Engineer: The target is an acyl carrier protein from Actinomycetes, with this sequence: MDRTAAGYRELADLPLSERRTALRESVVAEFRTALLLGDAEELPLDANYFDLGLTSLRATELKQRLEQRFGVGINEALLFESPTVARLLEHLAADMLAELFGTERRRRTEQRPEKALVGKLLDDLYKK

The starting minibinder is: SIEEIKRAEFDRLERKAIEKFKKGMSPEEMEDFAIDMIEVMAGSPELRELFEDFAEKLLKIKNQ

Analyst: All structures and binding effects here are computed predictions, not laboratory measurements.

Engineer: F54, in the binder's helix 3, only grazes target L121. Predict the consequence of F54I for target engagement.

Analyst: Probably no change, so the starting sequence remains the working design. I54 has no steady partner on the target, and contacts elsewhere come and go. The aromatic ring seems to contribute little.

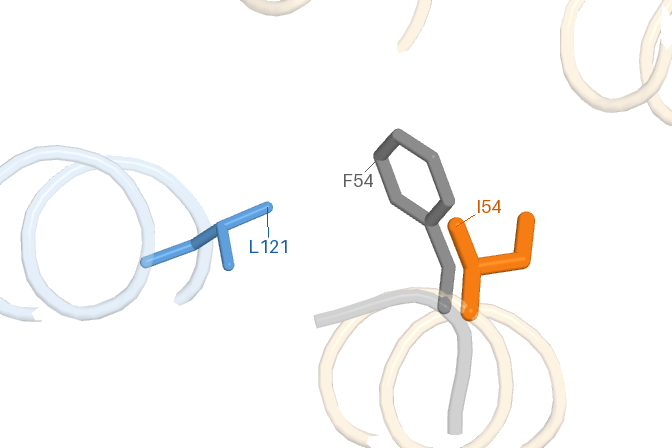
F54I beside target L121, with the old side chain gray, the new one orange and target residues blue. These views use one predicted model apiece and draw its polar contacts as dashes; the text goes by what most predictions agree on, which may be fewer bonds.

Engineer: Binder L13, in helix 1, brushes target S17. Binder D36, in helix 2, rests against target P15 and L16, hydrogen-bonds to S17 and the backbone of L16 and S17, and forms a salt bridge with R105. True or false: L13T with D36L changes binding very little.

Analyst: False; predicted binding deteriorates, and no reliable pose emerges. Leucine cannot make aspartate's polar bonds, which is a plausible cause, though the two replacements cannot be judged separately.

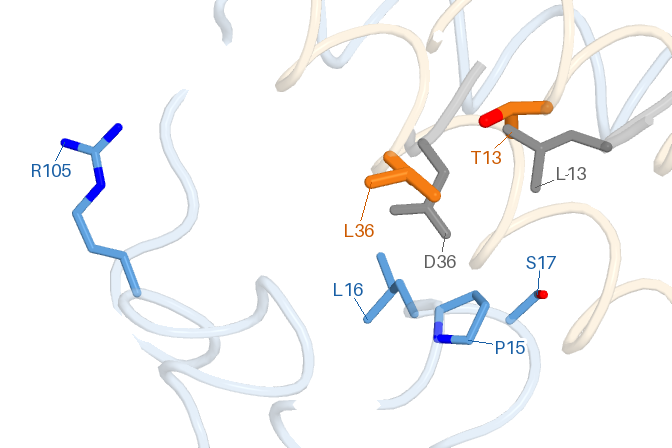
D36L and L13T, with target P15, L16, S17 and R105.

Engineer: In binder helix 2, E28 lightly touches target R20 and R106, while I35 lies against target L16 and R106. What happens to binding with E28R and I35T?

Analyst: It is predicted to decrease, and the binder's placement becomes uncertain. The new arginine may repel the target's arginines, threonine may offer too little nonpolar surface, or both.

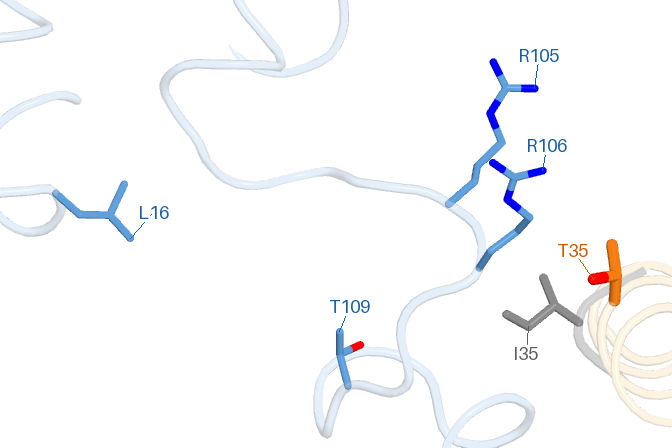
I35T, with target L16, R105, R106 and T109.

Engineer: P27, at the start of binder helix 2, leans on target Y126. What do you predict for P27V?

Analyst: Probably no change in engagement, so we keep proline. Valine holds on to target Y126 and adds L122, while binder R48 meets target L117. These extra contacts bring no evident benefit.

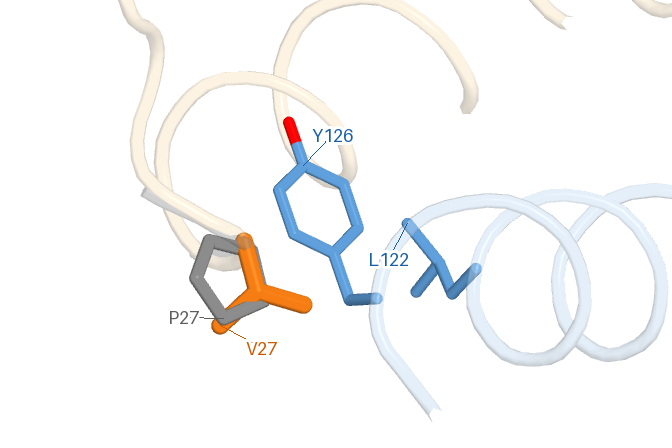
P27V, with target L122 and Y126.

Engineer: Binder E31, in helix 2, contacts target L122 and R106, forming a salt bridge with the arginine. True or false: E31D makes little difference.

Analyst: True, as modelled, and the working design stays. The shorter aspartate hardly reaches either residue and loses the salt bridge. Some contacts with target Y126 also go, but new ones with P15, R105 and T109 may compensate.

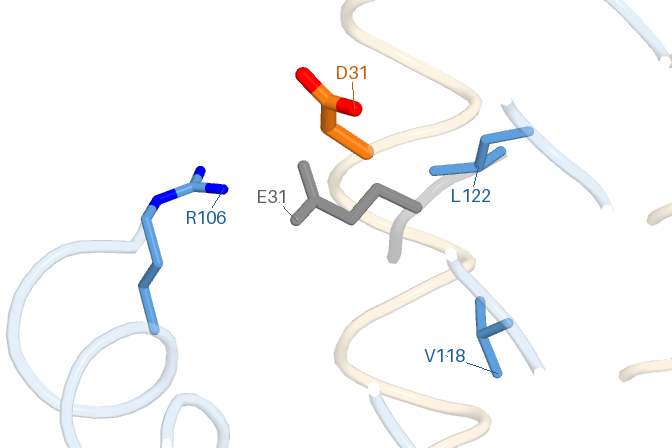
E31D, with target R106, V118 and L122.

Engineer: Back to binder P27 and its contact with target Y126. What happens if we introduce P27I?

Analyst: Predicted binding stays put, and proline again remains. Like valine, isoleucine touches target L122 and Y126, and binder R48 gains L117. The position appears to tolerate branched nonpolar side chains without rewarding them.

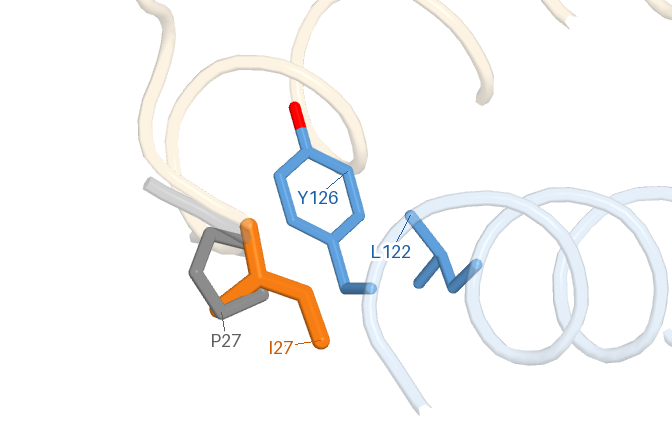
P27I, with target L122 and Y126.

Engineer: Binder I35 sits against target L16 and R106. Predict the consequence of I35D alone.

Analyst: Probably weaker engagement, with no dependable pose. An acid might seem to suit a nearby arginine, but leucine and the arginine's carbon stem both offer nonpolar surface. Covering that with a charged group likely costs too much, and the earlier design containing I35T fits this reading.

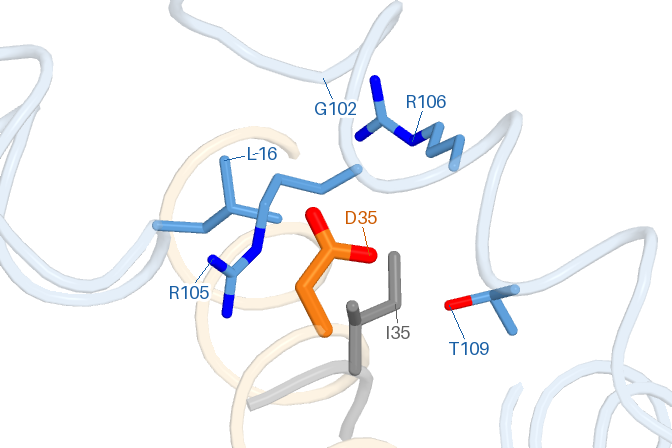
I35D laid onto the earlier design's pose, with target L16, G102, R105, R106 and T109.

Engineer: Binder M25, in the loop before helix 2, makes a backbone hydrogen bond to target Y126. Binder F33, in helix 2, rests on target S17. True or false: M25I with F33Y changes binding very little.

Analyst: False; predicted binding improves greatly, and this becomes the working design. Both positions keep their contacts. Elsewhere, binder E28 gains packing and a backbone hydrogen bond with target R105, and binder E29 meets target R20. Binder S26 loses its bond to target Y126, and binder D32 its salt bridges to target R20 and R106. Helix 2 may settle differently, but neither replacement can take the credit alone.

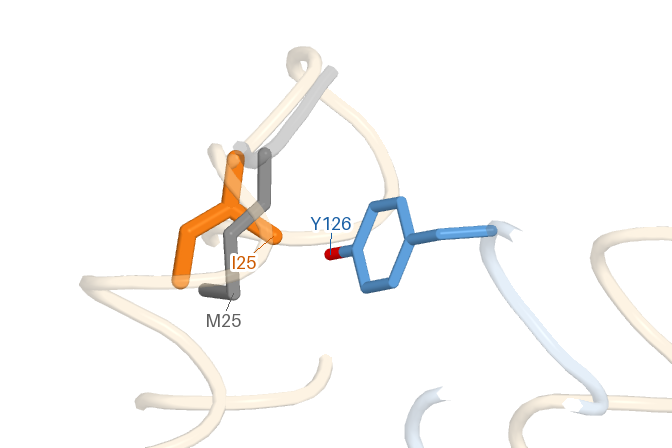
M25I, with target Y126.

Engineer: F21, in binder helix 1, presses against target L125. What happens with F21Y?

Analyst: Binding is expected to decrease. Tyrosine still contacts L125, so the contacts don't explain the loss. Perhaps its hydroxyl is poorly accommodated in nonpolar surroundings.

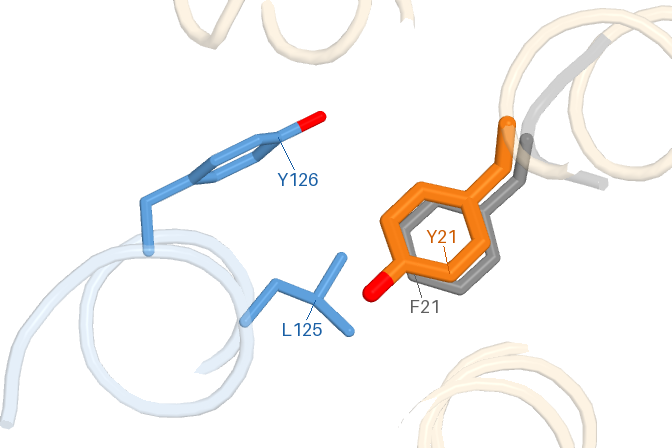
F21Y, with target L125 and Y126.

Engineer: Binder E28 now has its packing and backbone bond with target R105, while binder D36 touches target P15 and L16 and hydrogen-bonds to L16 and S17. Predict the consequence of E28D with D36V.

Analyst: Probably much weaker engagement, and the binder cannot be placed with confidence. Valine's side chain cannot accept hydrogen bonds from the start of the target helix at L16 and S17. That is the likely problem, although shortening binder E28 could contribute.

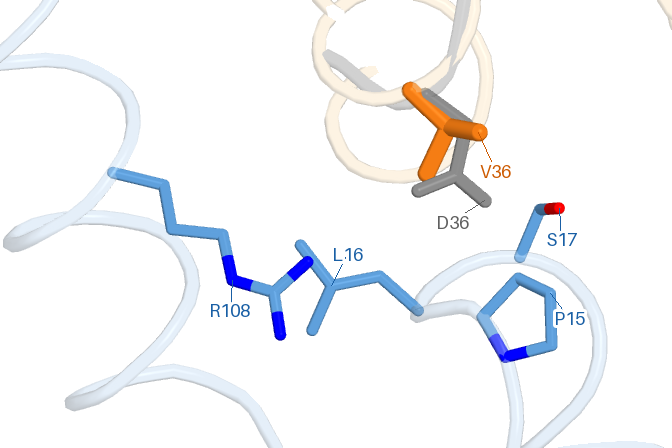
D36V laid onto the earlier design's pose, with target P15, L16, S17 and R108.

Engineer: E52, in binder helix 3, just skims target L117. True or false: E52D leaves binding much as it is.

Analyst: False; modelled binding improves, and E52D joins M25I and F33Y in the working design. Aspartate keeps the charge and the same marginal contact with L117, so the contacts offer no explanation for the gain.

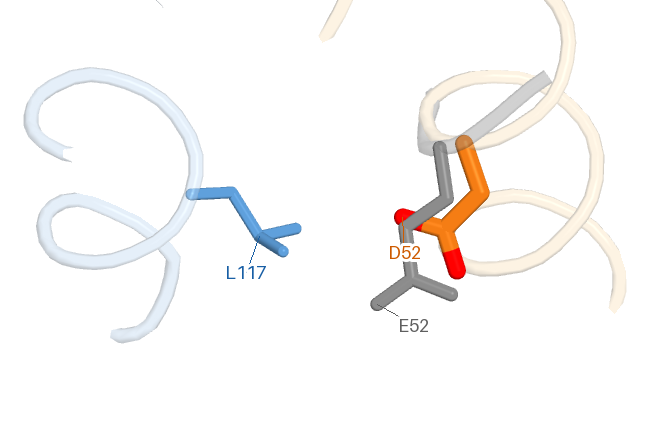
E52D, with target L117.

Engineer: Binder F21 contacts target L125. Binder D32, in helix 2, lies against target L16 and S17 and forms a salt bridge with R105. Suppose we combine F21Y and D32F. What happens?

Analyst: Predicted binding falls sharply. Y21 touches target L125 and Y126, while F32 touches target L16, S17 and G102 but cannot form the salt bridge. Binder E28 and E31 stop packing against R105, and binder K20 loses a hydrogen bond to target T21. F21Y was already unfavorable alone, and removing the acid probably adds to the damage.

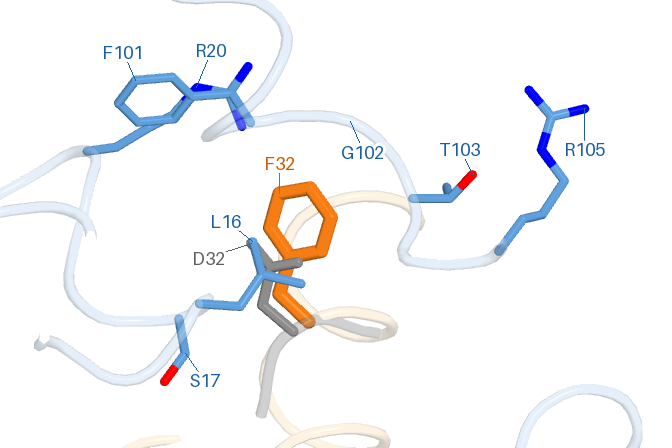
D32F, with nearby target residues including L16, S17, G102 and R105.

Engineer: Staying with binder F21 against target L125, what do you predict for F21I?

Analyst: Probably weaker engagement. Isoleucine still reaches L125, but contacts shift elsewhere: binder L58 gains target L121, for example, while binder K62 loses its bond to the backbone of target D124. With tyrosine also unfavorable, the position seems to prefer an aromatic ring without a polar tip.

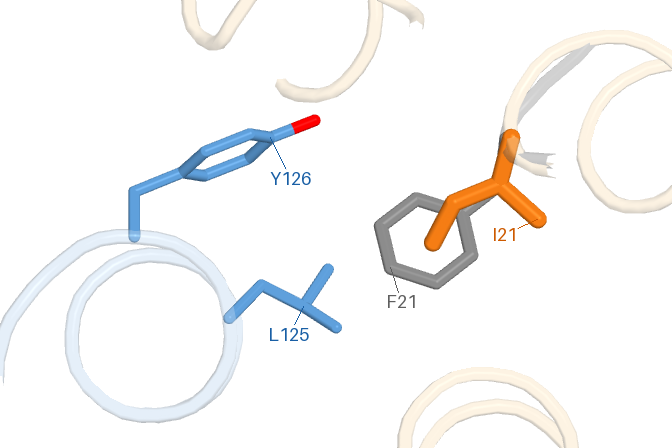
F21I, with target L125 and Y126.

Engineer: Binder D32 touches target L16 and S17 and pairs with R105. True or false: D32Y alone changes binding very little.

Analyst: False; computed binding deteriorates badly, leaving no trustworthy pose. Tyrosine removes the negative charge and adds a bulky ring, and either could disrupt this spot, where two stretches of the target meet the binder.

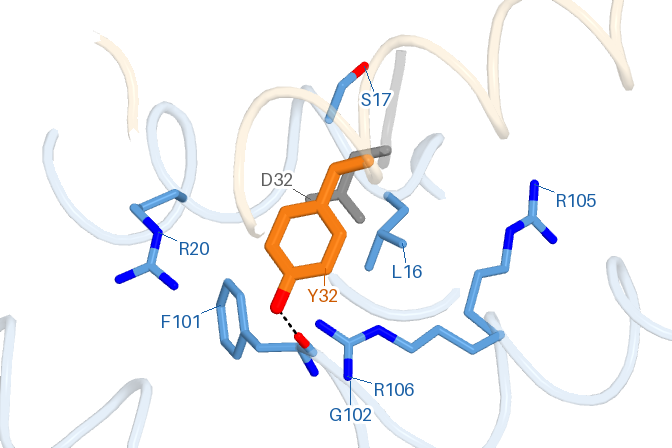
D32Y, with nearby target residues including L16, S17, R20 and R105.

Engineer: What if that same aspartate, beside target L16, S17 and R105, takes the replacement D32L?

Analyst: Predicted binding drops steeply again. Leucine retains only S17, and the hydrogen bonds from binder K20 and E31 to target T21 and T109 disappear. A new salt bridge between binder E39 and target R112 does not make up for it. Leucine has no ring, so the lost charge looks like the common problem, though all three substitutes are also larger than aspartate.

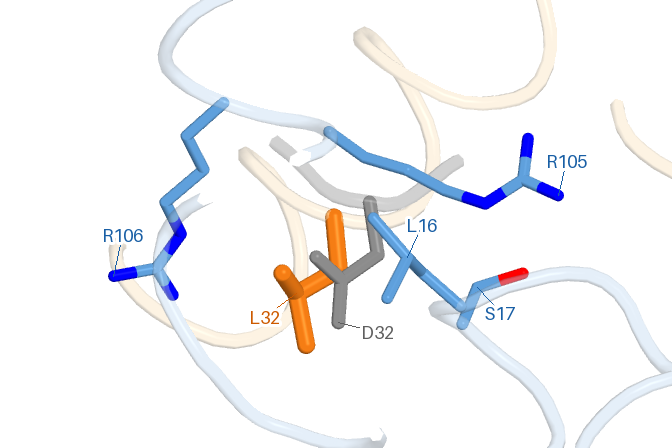
D32L, with target L16, S17, R105 and R106.

Engineer: Binder Y33 rests on target S17. Predict the consequence of reverting it with Y33F.

Analyst: Probably weaker engagement, so tyrosine stays. Phenylalanine still touches S17, while binder I35 shifts from target T109 to R105. This isolates the hydroxyl as useful, although no hydrogen bond to the target accounts for it. Whether M25I also helps remains open.

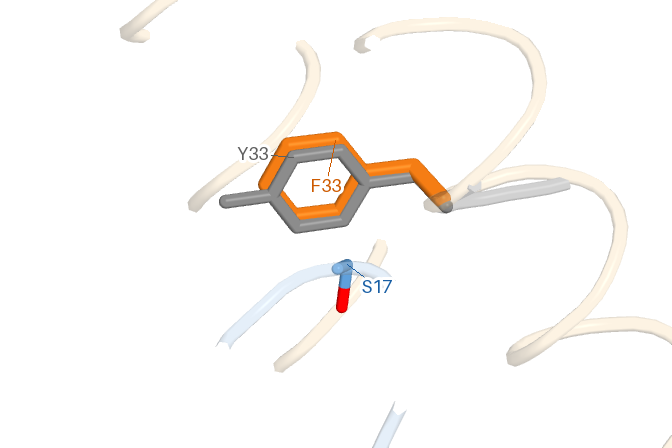
Y33F, with target S17.

Engineer: In binder helix 2, I35 now lies against target R108 and T109, and E39 forms a salt bridge with R108. True or false: I35W with E39D has little effect.

Analyst: False; predicted binding deteriorates greatly. W35 spreads across target R105, T109, R112, E114, K115 and V118, and D39 switches to R112. Meanwhile, binder D36 loses its salt bridge to target R108, and binder E31 its hydrogen bond to T109. The large ring, the shorter acid or both may disturb this polar network, despite the broader contact.

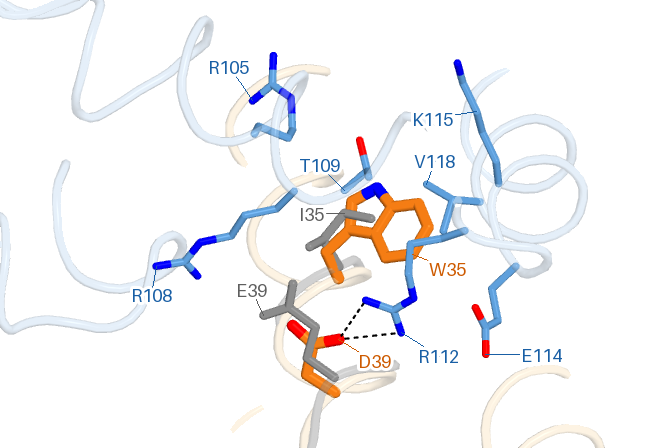
I35W and E39D, with target R105, R108, T109, R112, E114, K115 and V118.

Engineer: Binder D36 sits against target P15 and L16, hydrogen-bonds to S17 and the L16 and S17 backbone, and pairs with R108. What happens with D36N?

Analyst: Binding is predicted to decrease severely, with no reliable pose. Asparagine is nearly the same size and can still hydrogen-bond, so the charge probably matters. A carboxylate suits both the exposed backbone NH groups at the start of a helix and the neighboring arginine. This also fits the designs containing D36L and D36V.

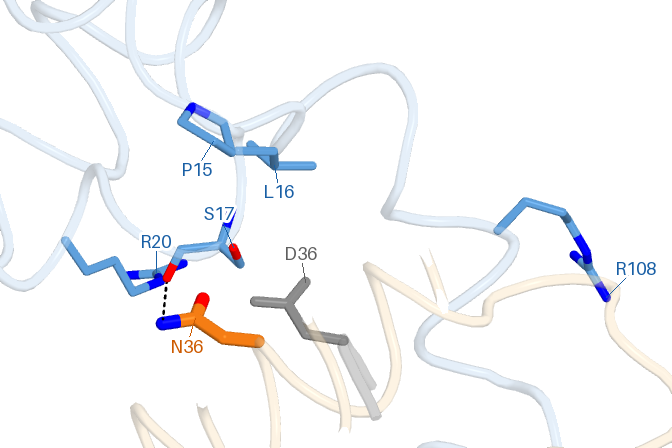
D36N, with target P15, L16, S17, R20 and R108.

Engineer: Which design comes out best overall?

Analyst: The one carrying M25I, F33Y and E52D, which has a confidently modelled interface and is predicted to bind far better than the start. Its sequence is: SIEEIKRAEFDRLERKAIEKFKKGISPEEMEDYAIDMIEVMAGSPELRELFDDFAEKLLKIKNQ

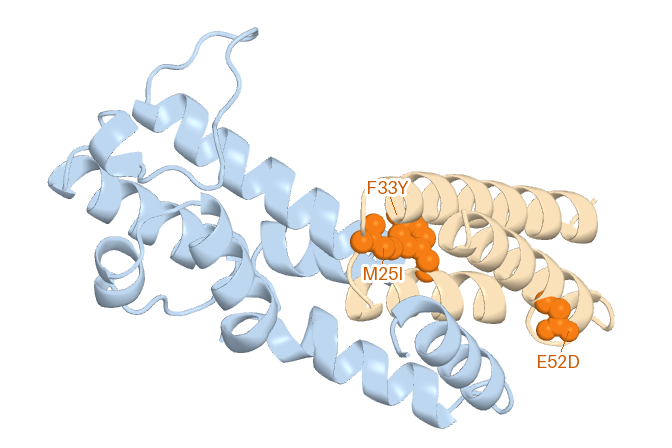
The whole final complex, with the target pale blue, the binder pale orange and the side chains changed by M25I, F33Y and E52D as orange spheres.

Engineer: What does this target want from a binder?

Analyst: The predictions favor short acids at binder positions 32 and 36, facing target L16 and S17. In the best design, D32 pairs with target R105, while D36 caps the target helix and pairs with R108. Beside them, the binder does best with tyrosine at 33 and a medium-sized nonpolar side chain, isoleucine, at 35.

They also favor nonpolar cover for the target's helix from L117 to Y126, supplied by binder F21, M30, F51, L58 and L59. Of these, only position 21 is varied, and phenylalanine beats both tyrosine and isoleucine. Aspartate is preferred to glutamate at binder position 52 for unclear reasons, I25 is retained without separate evidence, and positions 27, 31 and 54 tolerate the replacements tried.

The predictions argue against removing the charge at binder position 32 or 36, putting an acid at 35, or combining tryptophan there with a shorter acid at 39. Touching more of the target is not enough to improve predicted binding.